Redesigning a nanobody against an SH3 domain-containing protein

Our target is an SH3 domain-containing protein from Endozoicomonas: MKTVKVLEDYQASFPDPVTFNEGDNLTLGKSDEEFPGWIWVTVSSGKEGWAPLPLIRRLSQKQGTAIEDYTARELNIKAGEELKILRELNAWAWVENRVKESGWVPVSKLDQTSDTSFG

Our starting nanobody, numbered sequentially rather than by an antibody scheme: EVQLLESGGGLVQPGGSLRLSCAASGFTIEDYFMSWVRQAPGKGPEWVSGIGMTSDKTYYADSVKGRFTISRDNSKNTLYLQMNSLRAEDTAVYYCAKATPLSMSGDLGYRGQGTLVTVSS

Structure prediction before any mutation:
């Protein structure tokens, strides 16, 4: 787990990110070969979106169950802000800010060179 | 291999309408989440609308709900955006995008060269 600085502002605009809880049944779509580790899912409410493959126990080609809670929520961030990186998956990082808000942000908006702990 | 060609932009008065088209090749649009994304001068990309895989749901940013309608014609492998009640703030280059993780928000994805929409008196 490391703390980094934000290089550029990023603002999420997608209004309806997919969310599921541990144990939920998921309908599985395509895996993305260009961005490995992401799979398209549809939850029982009909919401759909990309989710990390490691969070899913696949039962068949089109069915799986969630191993843990997940949201595709993105986080609005501003240049100069410090964020804690909790997880990275191909081009995206799940981060937490100082007020304990969390979400996905593009890795390209983060200072890739640094752990800002104790300088 | 993946190619997207947007068209239908132009100059239009406030309150007017335009219909954008996006001809896709190299993939079948009904197999992917497809989006329209716009970029106004001096601003970052803004996701506008999306349509789910196969026959599914349509999605809209709050700024365009009730005014824009996304659709597709699978026989022509073409995505559309009907834009009504246009406003000056809708002025932007509009791109169609094949969604990739998590490019639905406009940051990373396949896009064409775009088509310019200018809303001005």
């Amino acid at each position: 787990m490391k703390t980094v600085k934000v290089l550029e502002d990023y603002q999420a605009s997608f209004p309806d990110p997919v969310t599921f809880n541990e144990g939920d049944n998921l309908t599985l779509g395509k895996s993305d070969e260009e961005f490995p580790g992401w799979i398209w899912v549809t939850v029982s409410s009909g919401k759909e979106g990309w989710a990390p493959l490691p969070l899913i126990r696949r039962l068949s080609q089109k069915q799986g169950t969630a191993i843990e809670d997940y949201t595709a929520r993105e986080l609005n961030i501003k240049a100069g802000e410090e964020l804690k990186i909790l997880r990275e998956l191909n081009a995206w990082a799940w981060v937490e800010n100082r007020v304990k808000e969390s979400g996905w942000v593009p890795v390209s908006k983060l200072d890739q060179t640094s752990d800002t702990s104790f300088g | 291999e993946v190619q997207l060609l947007e068209s239908g932009g132009g100059l239009v008065q406030p309150g007017g309408s335009l219909r954008l088209s996006c001809a896709a090749s190299g993939f079948t649009i009904e197999d992917y989440f497809m989006s329209w994304v716009r970029q106004a001068p001096g601003k970052g990309p803004e996701w506008v609308s999306g349509i789910g895989m196969t026959s599914d749901k349509t999605y809209y940013a709050d700024s365009v709900k009730g005014r824009f309608t996304i659709s597709r014609d699978n026989s022509k492998n073409t995505l559309y955006l009907q834009m009504n009640s246009l406003r000056a703030e809708d002025t932007a280059v509009y791109y169609c995008a094949k969604a990739t993780p998590l490019s639905m928000s406009g940051d990373l994805g396949y896009r064409g060269q775009g088509t310019l929409v200018t809303v001005s008196s």

Every structure and outcome here comes from computation, not measurement.

We begin with p.Gly52Ala and p.Ser105Met, and this variant is predicted to bind about as strongly as the starting design. In the binder's CDR3, position 105 trades a hydrogen bond to target Tyr10 for contact with target Ser13. In CDR2, Ala52 only grazes the target, while binder Ser55 gains a hydrogen bond to target Glu48. Gain and loss may cancel, and the starting design remains the current lead.

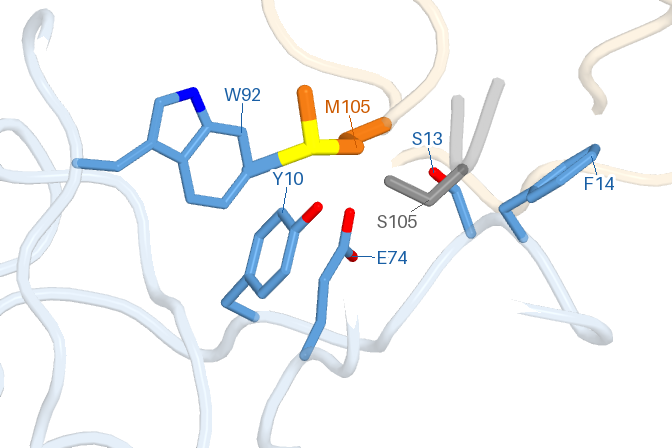
Here is p.Ser105Met near target Tyr10 and Ser13, with the old side chain gray, the new one orange and target residues blue. Dashes in these pictures mark polar contacts in a single prediction; the text counts only contacts that most of the models share.

With p.Phe33Trp and p.Pro101Leu, predicted binding is far worse than the current lead's. Binder Phe33, in CDR1, rests against target Phe14 and Trp40, while Pro101, in CDR3, nestles among target Asp32, Phe35, Trp38 and Trp50. Larger side chains may crowd these aromatic surfaces, but the variant cannot be placed reliably, so that is an inference.

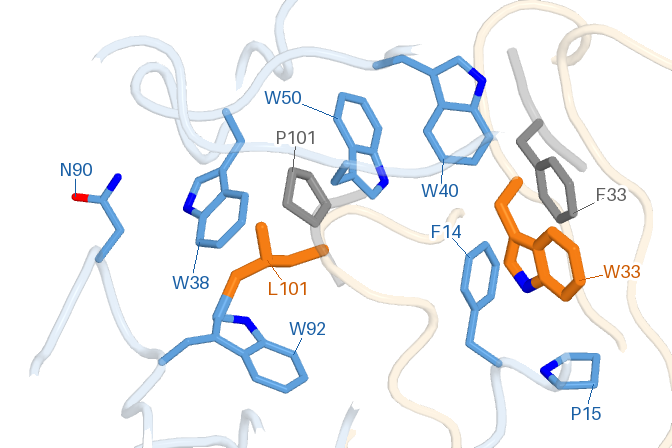
We see p.Pro101Leu and p.Phe33Trp with target Phe14, Trp38, Trp40 and Trp50.

Introduced together, p.Phe33Asp, p.Met53Ile and p.Lys57His severely impair modelled binding. In the current lead, Phe33 and CDR2's Met53 both lean on target Trp40, while binder Lys57 hardly reaches the target. No dependable complex emerges. Burying a charged aspartate against aromatic rings is a plausible cost, though we cannot separate the replacements.

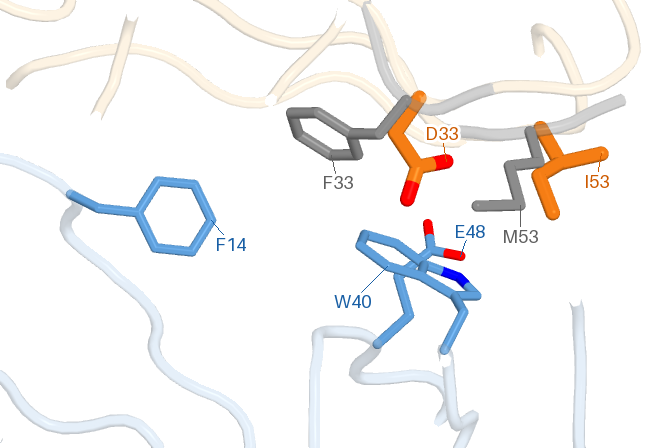
Laid onto the earlier design's pose, p.Phe33Asp and p.Met53Ile appear beside target Phe14, Trp40 and Glu48.

For p.Ala99Gly, p.Pro101Asp and p.Leu102Phe, all in CDR3, predicted affinity drops sharply. The current lead's Ala99 just brushes target Trp50, but its Pro101 and Leu102 lie against a cluster including target Trp38, Trp92 and Trp104. The variant's placement is uncertain; added charge, extra bulk or a looser backbone could each disturb that fit.

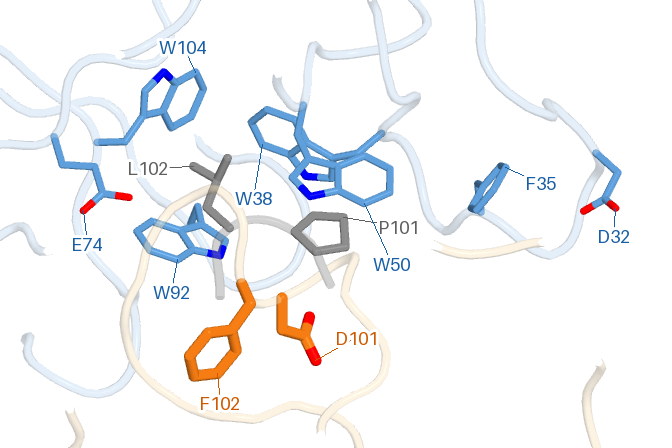
This view places p.Leu102Phe and p.Pro101Asp among target Asp32, Trp38, Trp92 and Trp104.

When you put p.Phe33Ile and p.Asp107Glu into the binder, expected affinity falls. Isoleucine stays hydrophobic but lacks the ring that meets target Phe14 and Trp40, and glutamate lengthens a CDR3 side chain lying against target Tyr10. Without a trustworthy pose, either could be responsible.

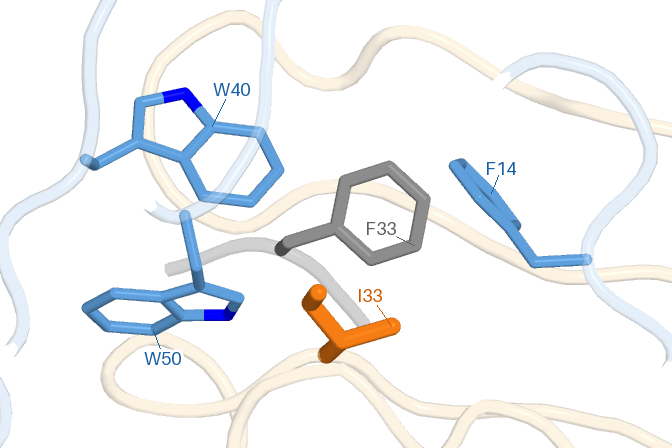
Target Phe14, Trp40 and Trp50 surround p.Phe33Ile.

The pair p.Phe33Ser and p.Met104Phe makes for a worse predicted binder. Both original side chains touch target Phe14, and the new contacts cannot be assigned reliably. Small, polar serine would cover little of that ring, which suggests, without isolating it, a need for an aromatic of suitable size at binder position 33.

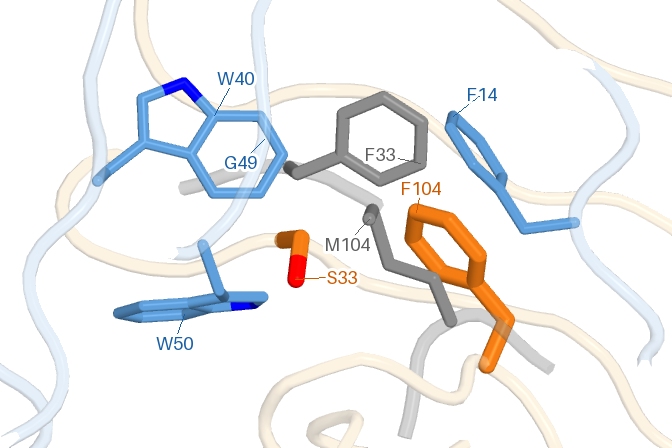
We see p.Met104Phe and p.Phe33Ser with target Phe14, Trp40 and Gly49.

Next we assess p.Pro101Ala with p.Ser105Ala, and the variant is predicted to bind about as well as the current lead, which we keep. Binder Ala101 covers less aromatic surface, but retains the backbone hydrogen bond to target Trp92 and adds one to target Asp32. Binder Ala105 loses the bond to target Tyr10. Perhaps backbone bonding compensates, since alanine offers an amide hydrogen that proline lacks.

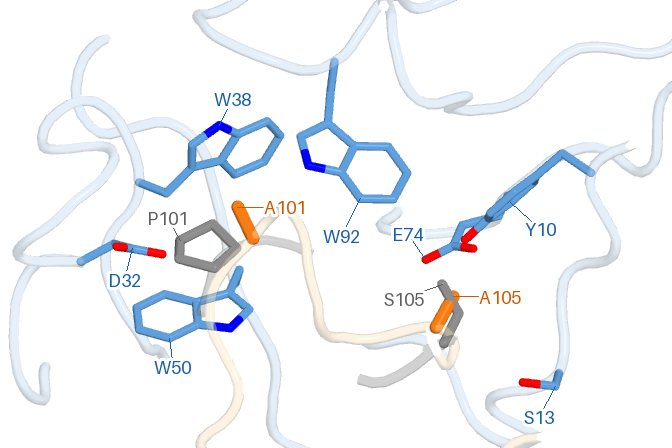
Here are p.Pro101Ala and p.Ser105Ala with target Tyr10, Asp32, Trp38 and Trp92.

With p.Ser105Lys and p.Tyr110Met, computed binding is weaker than the current lead's. These CDR3 replacements remove the hydroxyls that bond to target Tyr10 and Glu34, respectively, and leave no convincing pose. Position 105 has changed before without evident harm, so we might suspect the lost tyrosine, although lysine's charge could also matter.

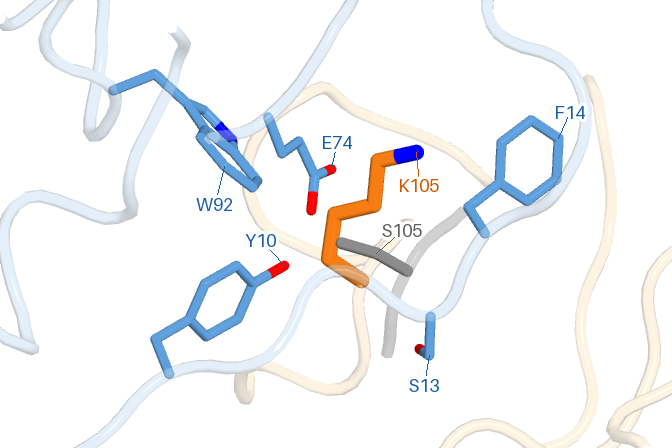
Target Tyr10, Ser13 and Glu74 are drawn around p.Ser105Lys.

Introduced into CDR3, p.Leu102Pro, p.Ser103Ala and p.Leu108Glu improve predicted binding. Binder Pro102 keeps leucine's contacts with target Trp38, Trp92 and Trp104, possibly stiffening the loop, and Ala103 settles against target Trp92. Where binder Leu108 scarcely made contact, Glu108 lies along target Trp92 and Pro106, hydrogen-bonds to target Ser108 and forms a salt bridge with target Lys109. The credit cannot be divided, and all three carry forward in the current lead.

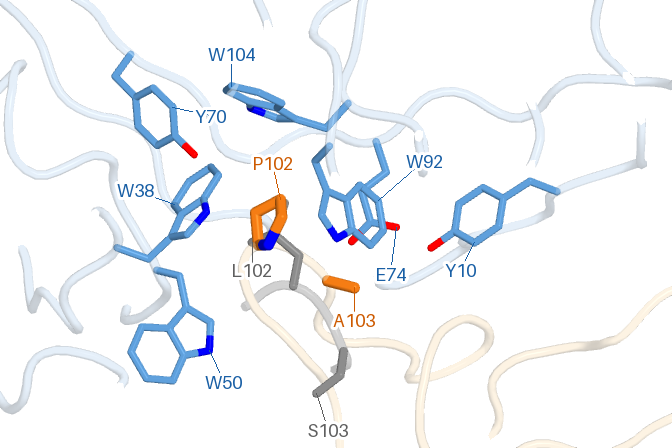
This view shows p.Leu102Pro and p.Ser103Ala with target Trp38, Trp92 and Trp104.

For p.Pro102Leu, p.Asp107Tyr and p.Tyr110Phe, modelled affinity decreases. Binder Leu102 gains a backbone bond to target Tyr10 but leaves target Trp38 and Trp104. Binder positions 107 and 110 let go of target Tyr10 and Glu34, and binder Ala103 and Glu108 lose packing too. The disturbance seems to spread along CDR3.

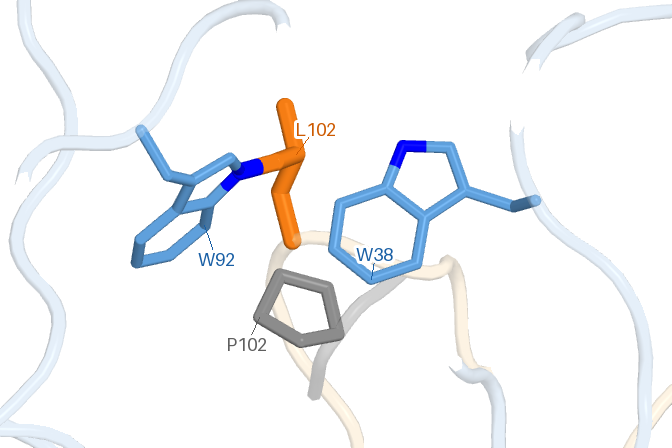
With the old binder laid onto the new pose, p.Pro102Leu appears beside target Trp38 and Trp92.

When you put in p.Lys57Trp and p.Pro101Ile, predicted affinity falls. Binder Ile101 keeps proline's partners, so the visible losses are in CDR2: Trp57 gives up the current lead's hydrogen bond to the backbone of target Gly46, and binder Tyr59 loses its bond to target Glu48. Those losses may explain the result, though branched isoleucine could also fit less comfortably.

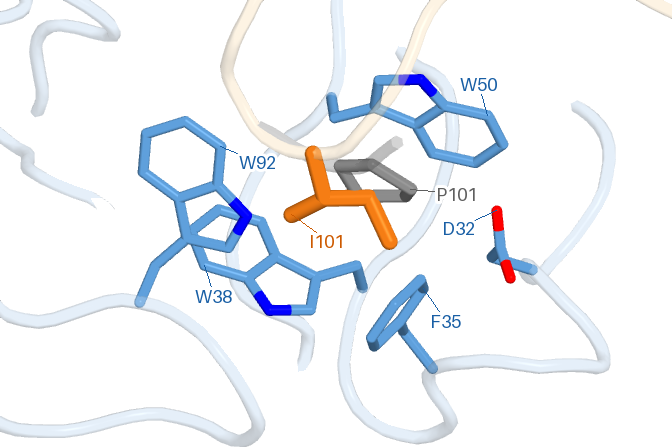
Target Asp32, Phe35, Trp38, Trp50 and Trp92 surround p.Pro101Ile.

Together, p.Met53Pro and p.Pro102Leu make for a poorer binder in the prediction. Binder position 53 keeps target Trp40 but loses Trp50, position 102 loses target Trp104, and binder Glu108 slips off target Trp92. Thinner coverage of the target's tryptophans is a reasonable explanation.

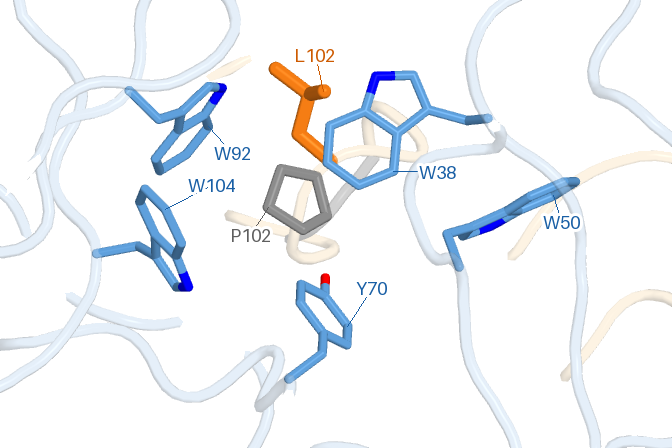
Here is p.Pro102Leu among target Trp38, Trp50, Trp92 and Trp104.

We now assess p.Tyr32Gly with p.Ser55Lys, and the variant is predicted to bind more strongly than the current lead. Binder Tyr32, in CDR1, only skims target Lys30 and Asp32, and neither new residue makes a lasting contact. Elsewhere, binder Thr100 gains a hydrogen bond to target Trp92. Direct contacts do not explain this result, though the loops may settle differently. Both replacements join the current lead.

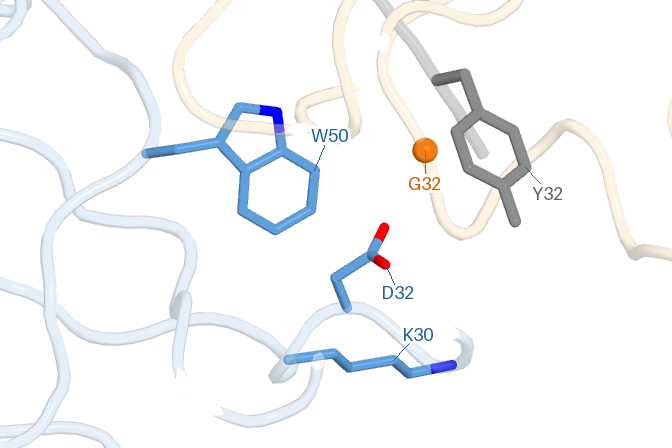
We see p.Tyr32Gly near target Lys30, Asp32 and Trp50.

With p.Pro102Leu, p.Glu108Leu and p.Gly109Ala, expected binding is much weaker than the current lead's. Binder Leu102 actually touches more of the target, while Ala109 stays clear. But binder Leu108 cannot keep the hydrogen bond to target Ser108 or the salt bridge to target Lys109, and binder Thr100 loses its bond to target Trp92. Extra hydrophobic contact apparently does not repay these polar losses.

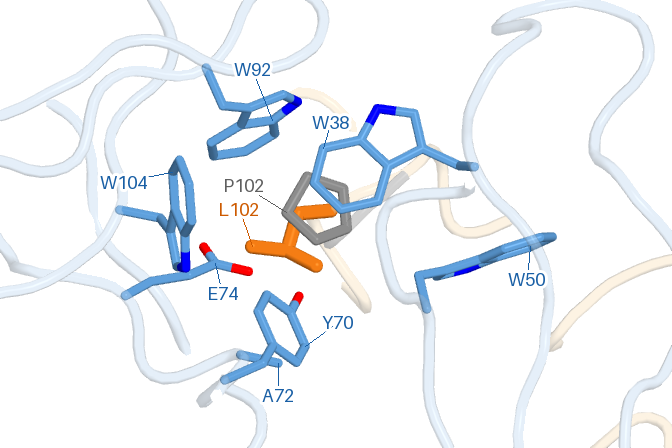
Target Trp38, Trp50, Ala72, Trp92 and Trp104 are drawn around p.Pro102Leu.

Introduced into this binder, p.Phe33Tyr and p.Met104Phe impair predicted binding. Position 33 still meets target Trp40, position 104 still meets target Phe14, Trp40 and Gly49, and binder Pro101 gains contact with target Phe35. The contacts offer no clear cause; perhaps flexible methionine suits this spot better than a rigid ring.

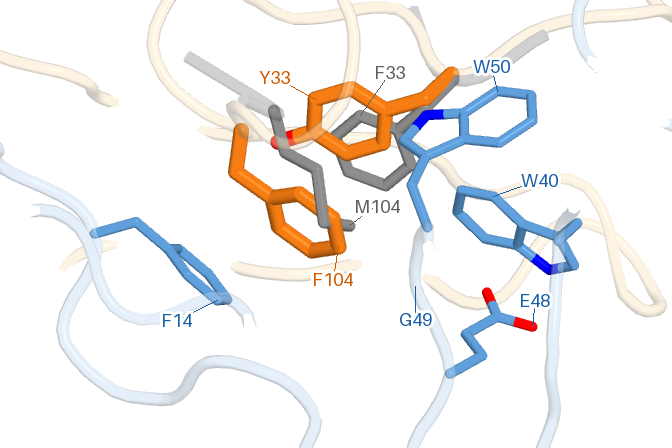
Here are p.Met104Phe and p.Phe33Tyr with target Phe14, Trp40 and Gly49.

For p.Phe33Tyr with p.Gly52Phe, computed affinity increases. Where glycine hardly reached the target, binder Phe52 spreads across target Phe14, Trp40 and Glu48, and binder position 33 shifts from target Trp40 to Phe14. Binder Tyr59 moves its hydrogen bond from target Glu48 to Asp16 and also meets target Pro15, while binder Met53 leaves target Trp40 and Trp50. The new ring plausibly fills unused space, but it is never tested alone. Both replacements enter the current lead.

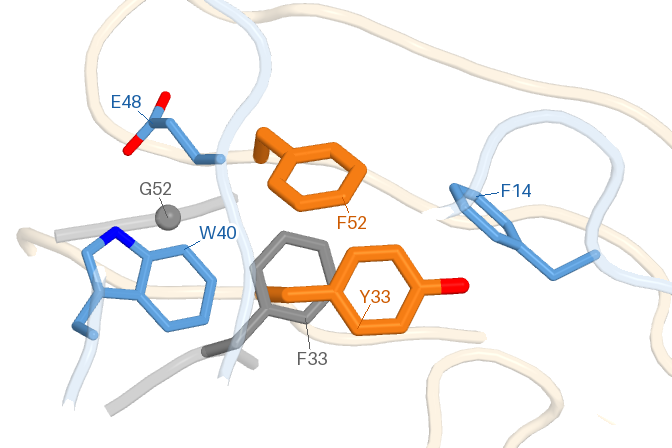
This view shows p.Gly52Phe and p.Phe33Tyr with target Phe14, Trp40 and Glu48.

When you put in p.Gly32Tyr and p.Met104Leu, predicted affinity falls steeply. Binder Tyr32 merely brushes target Asp32 and Glu33. Binder Leu104 still touches target Phe14 and Trp40, but it and neighbouring Ser105 lose their hydrogen bonds to target Glu74. New contacts, including a salt bridge from binder Lys57 to target Glu48, do not compensate, suggesting that anchoring CDR3 at target Glu74 matters.

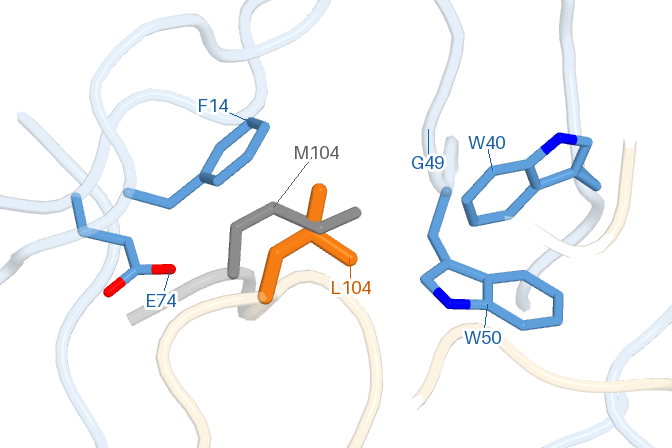
Target Phe14, Trp40 and Glu74 are drawn around p.Met104Leu.

The best design overall therefore carries p.Tyr32Gly, p.Phe33Tyr, p.Gly52Phe, p.Ser55Lys, p.Leu102Pro, p.Ser103Ala and p.Leu108Glu. Its interface is modelled with confidence, and it is predicted to bind far better than the starting nanobody.

Its sequence is: EVQLLESGGGLVQPGGSLRLSCAASGFTIEDGYMSWVRQAPGKGPEWVSGIFMTKDKTYYADSVKGRFTISRDNSKNTLYLQMNSLRAEDTAVYYCAKATPPAMSGDEGYRGQGTLVTVSS

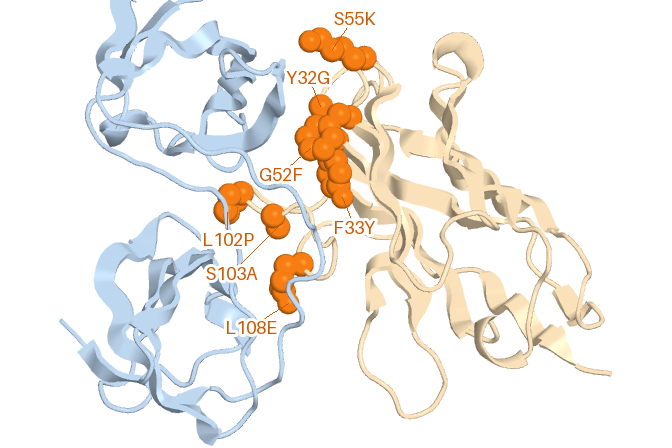
The whole final complex shows the target in pale blue, the binder in pale orange and side chains that differ from the start as orange spheres.

So what does this target want? Around target Phe14, Pro15 and Trp40, the predictions favor aromatic binder residues, namely Tyr33, Phe52, Tyr59 and framework Trp47, alongside flexible Met104. Against target Trp38, Trp92 and Trp104, they favor a compact CDR3 stretch of Pro101, Pro102 and Ala103, with alanine apparently tolerated at 101. Polar anchors complete the fit: binder Glu108 to target Ser108 and Lys109, binder Thr100 to target Trp92, binder Ser105 and the Met104 backbone to target Glu74, and binder Tyr110 to target Glu34.

The predictions disfavor variants with tryptophan or a non-aromatic residue at binder position 33, bulk or charge at 101, a return to leucine at 102 or tyrosine at 32, or the loss of Met104, Glu108 or Tyr110. Because those replacements all come in combinations, each warning is an inference. Overall, the predictions favor covering the target's aromatic surfaces while keeping the polar anchors in place.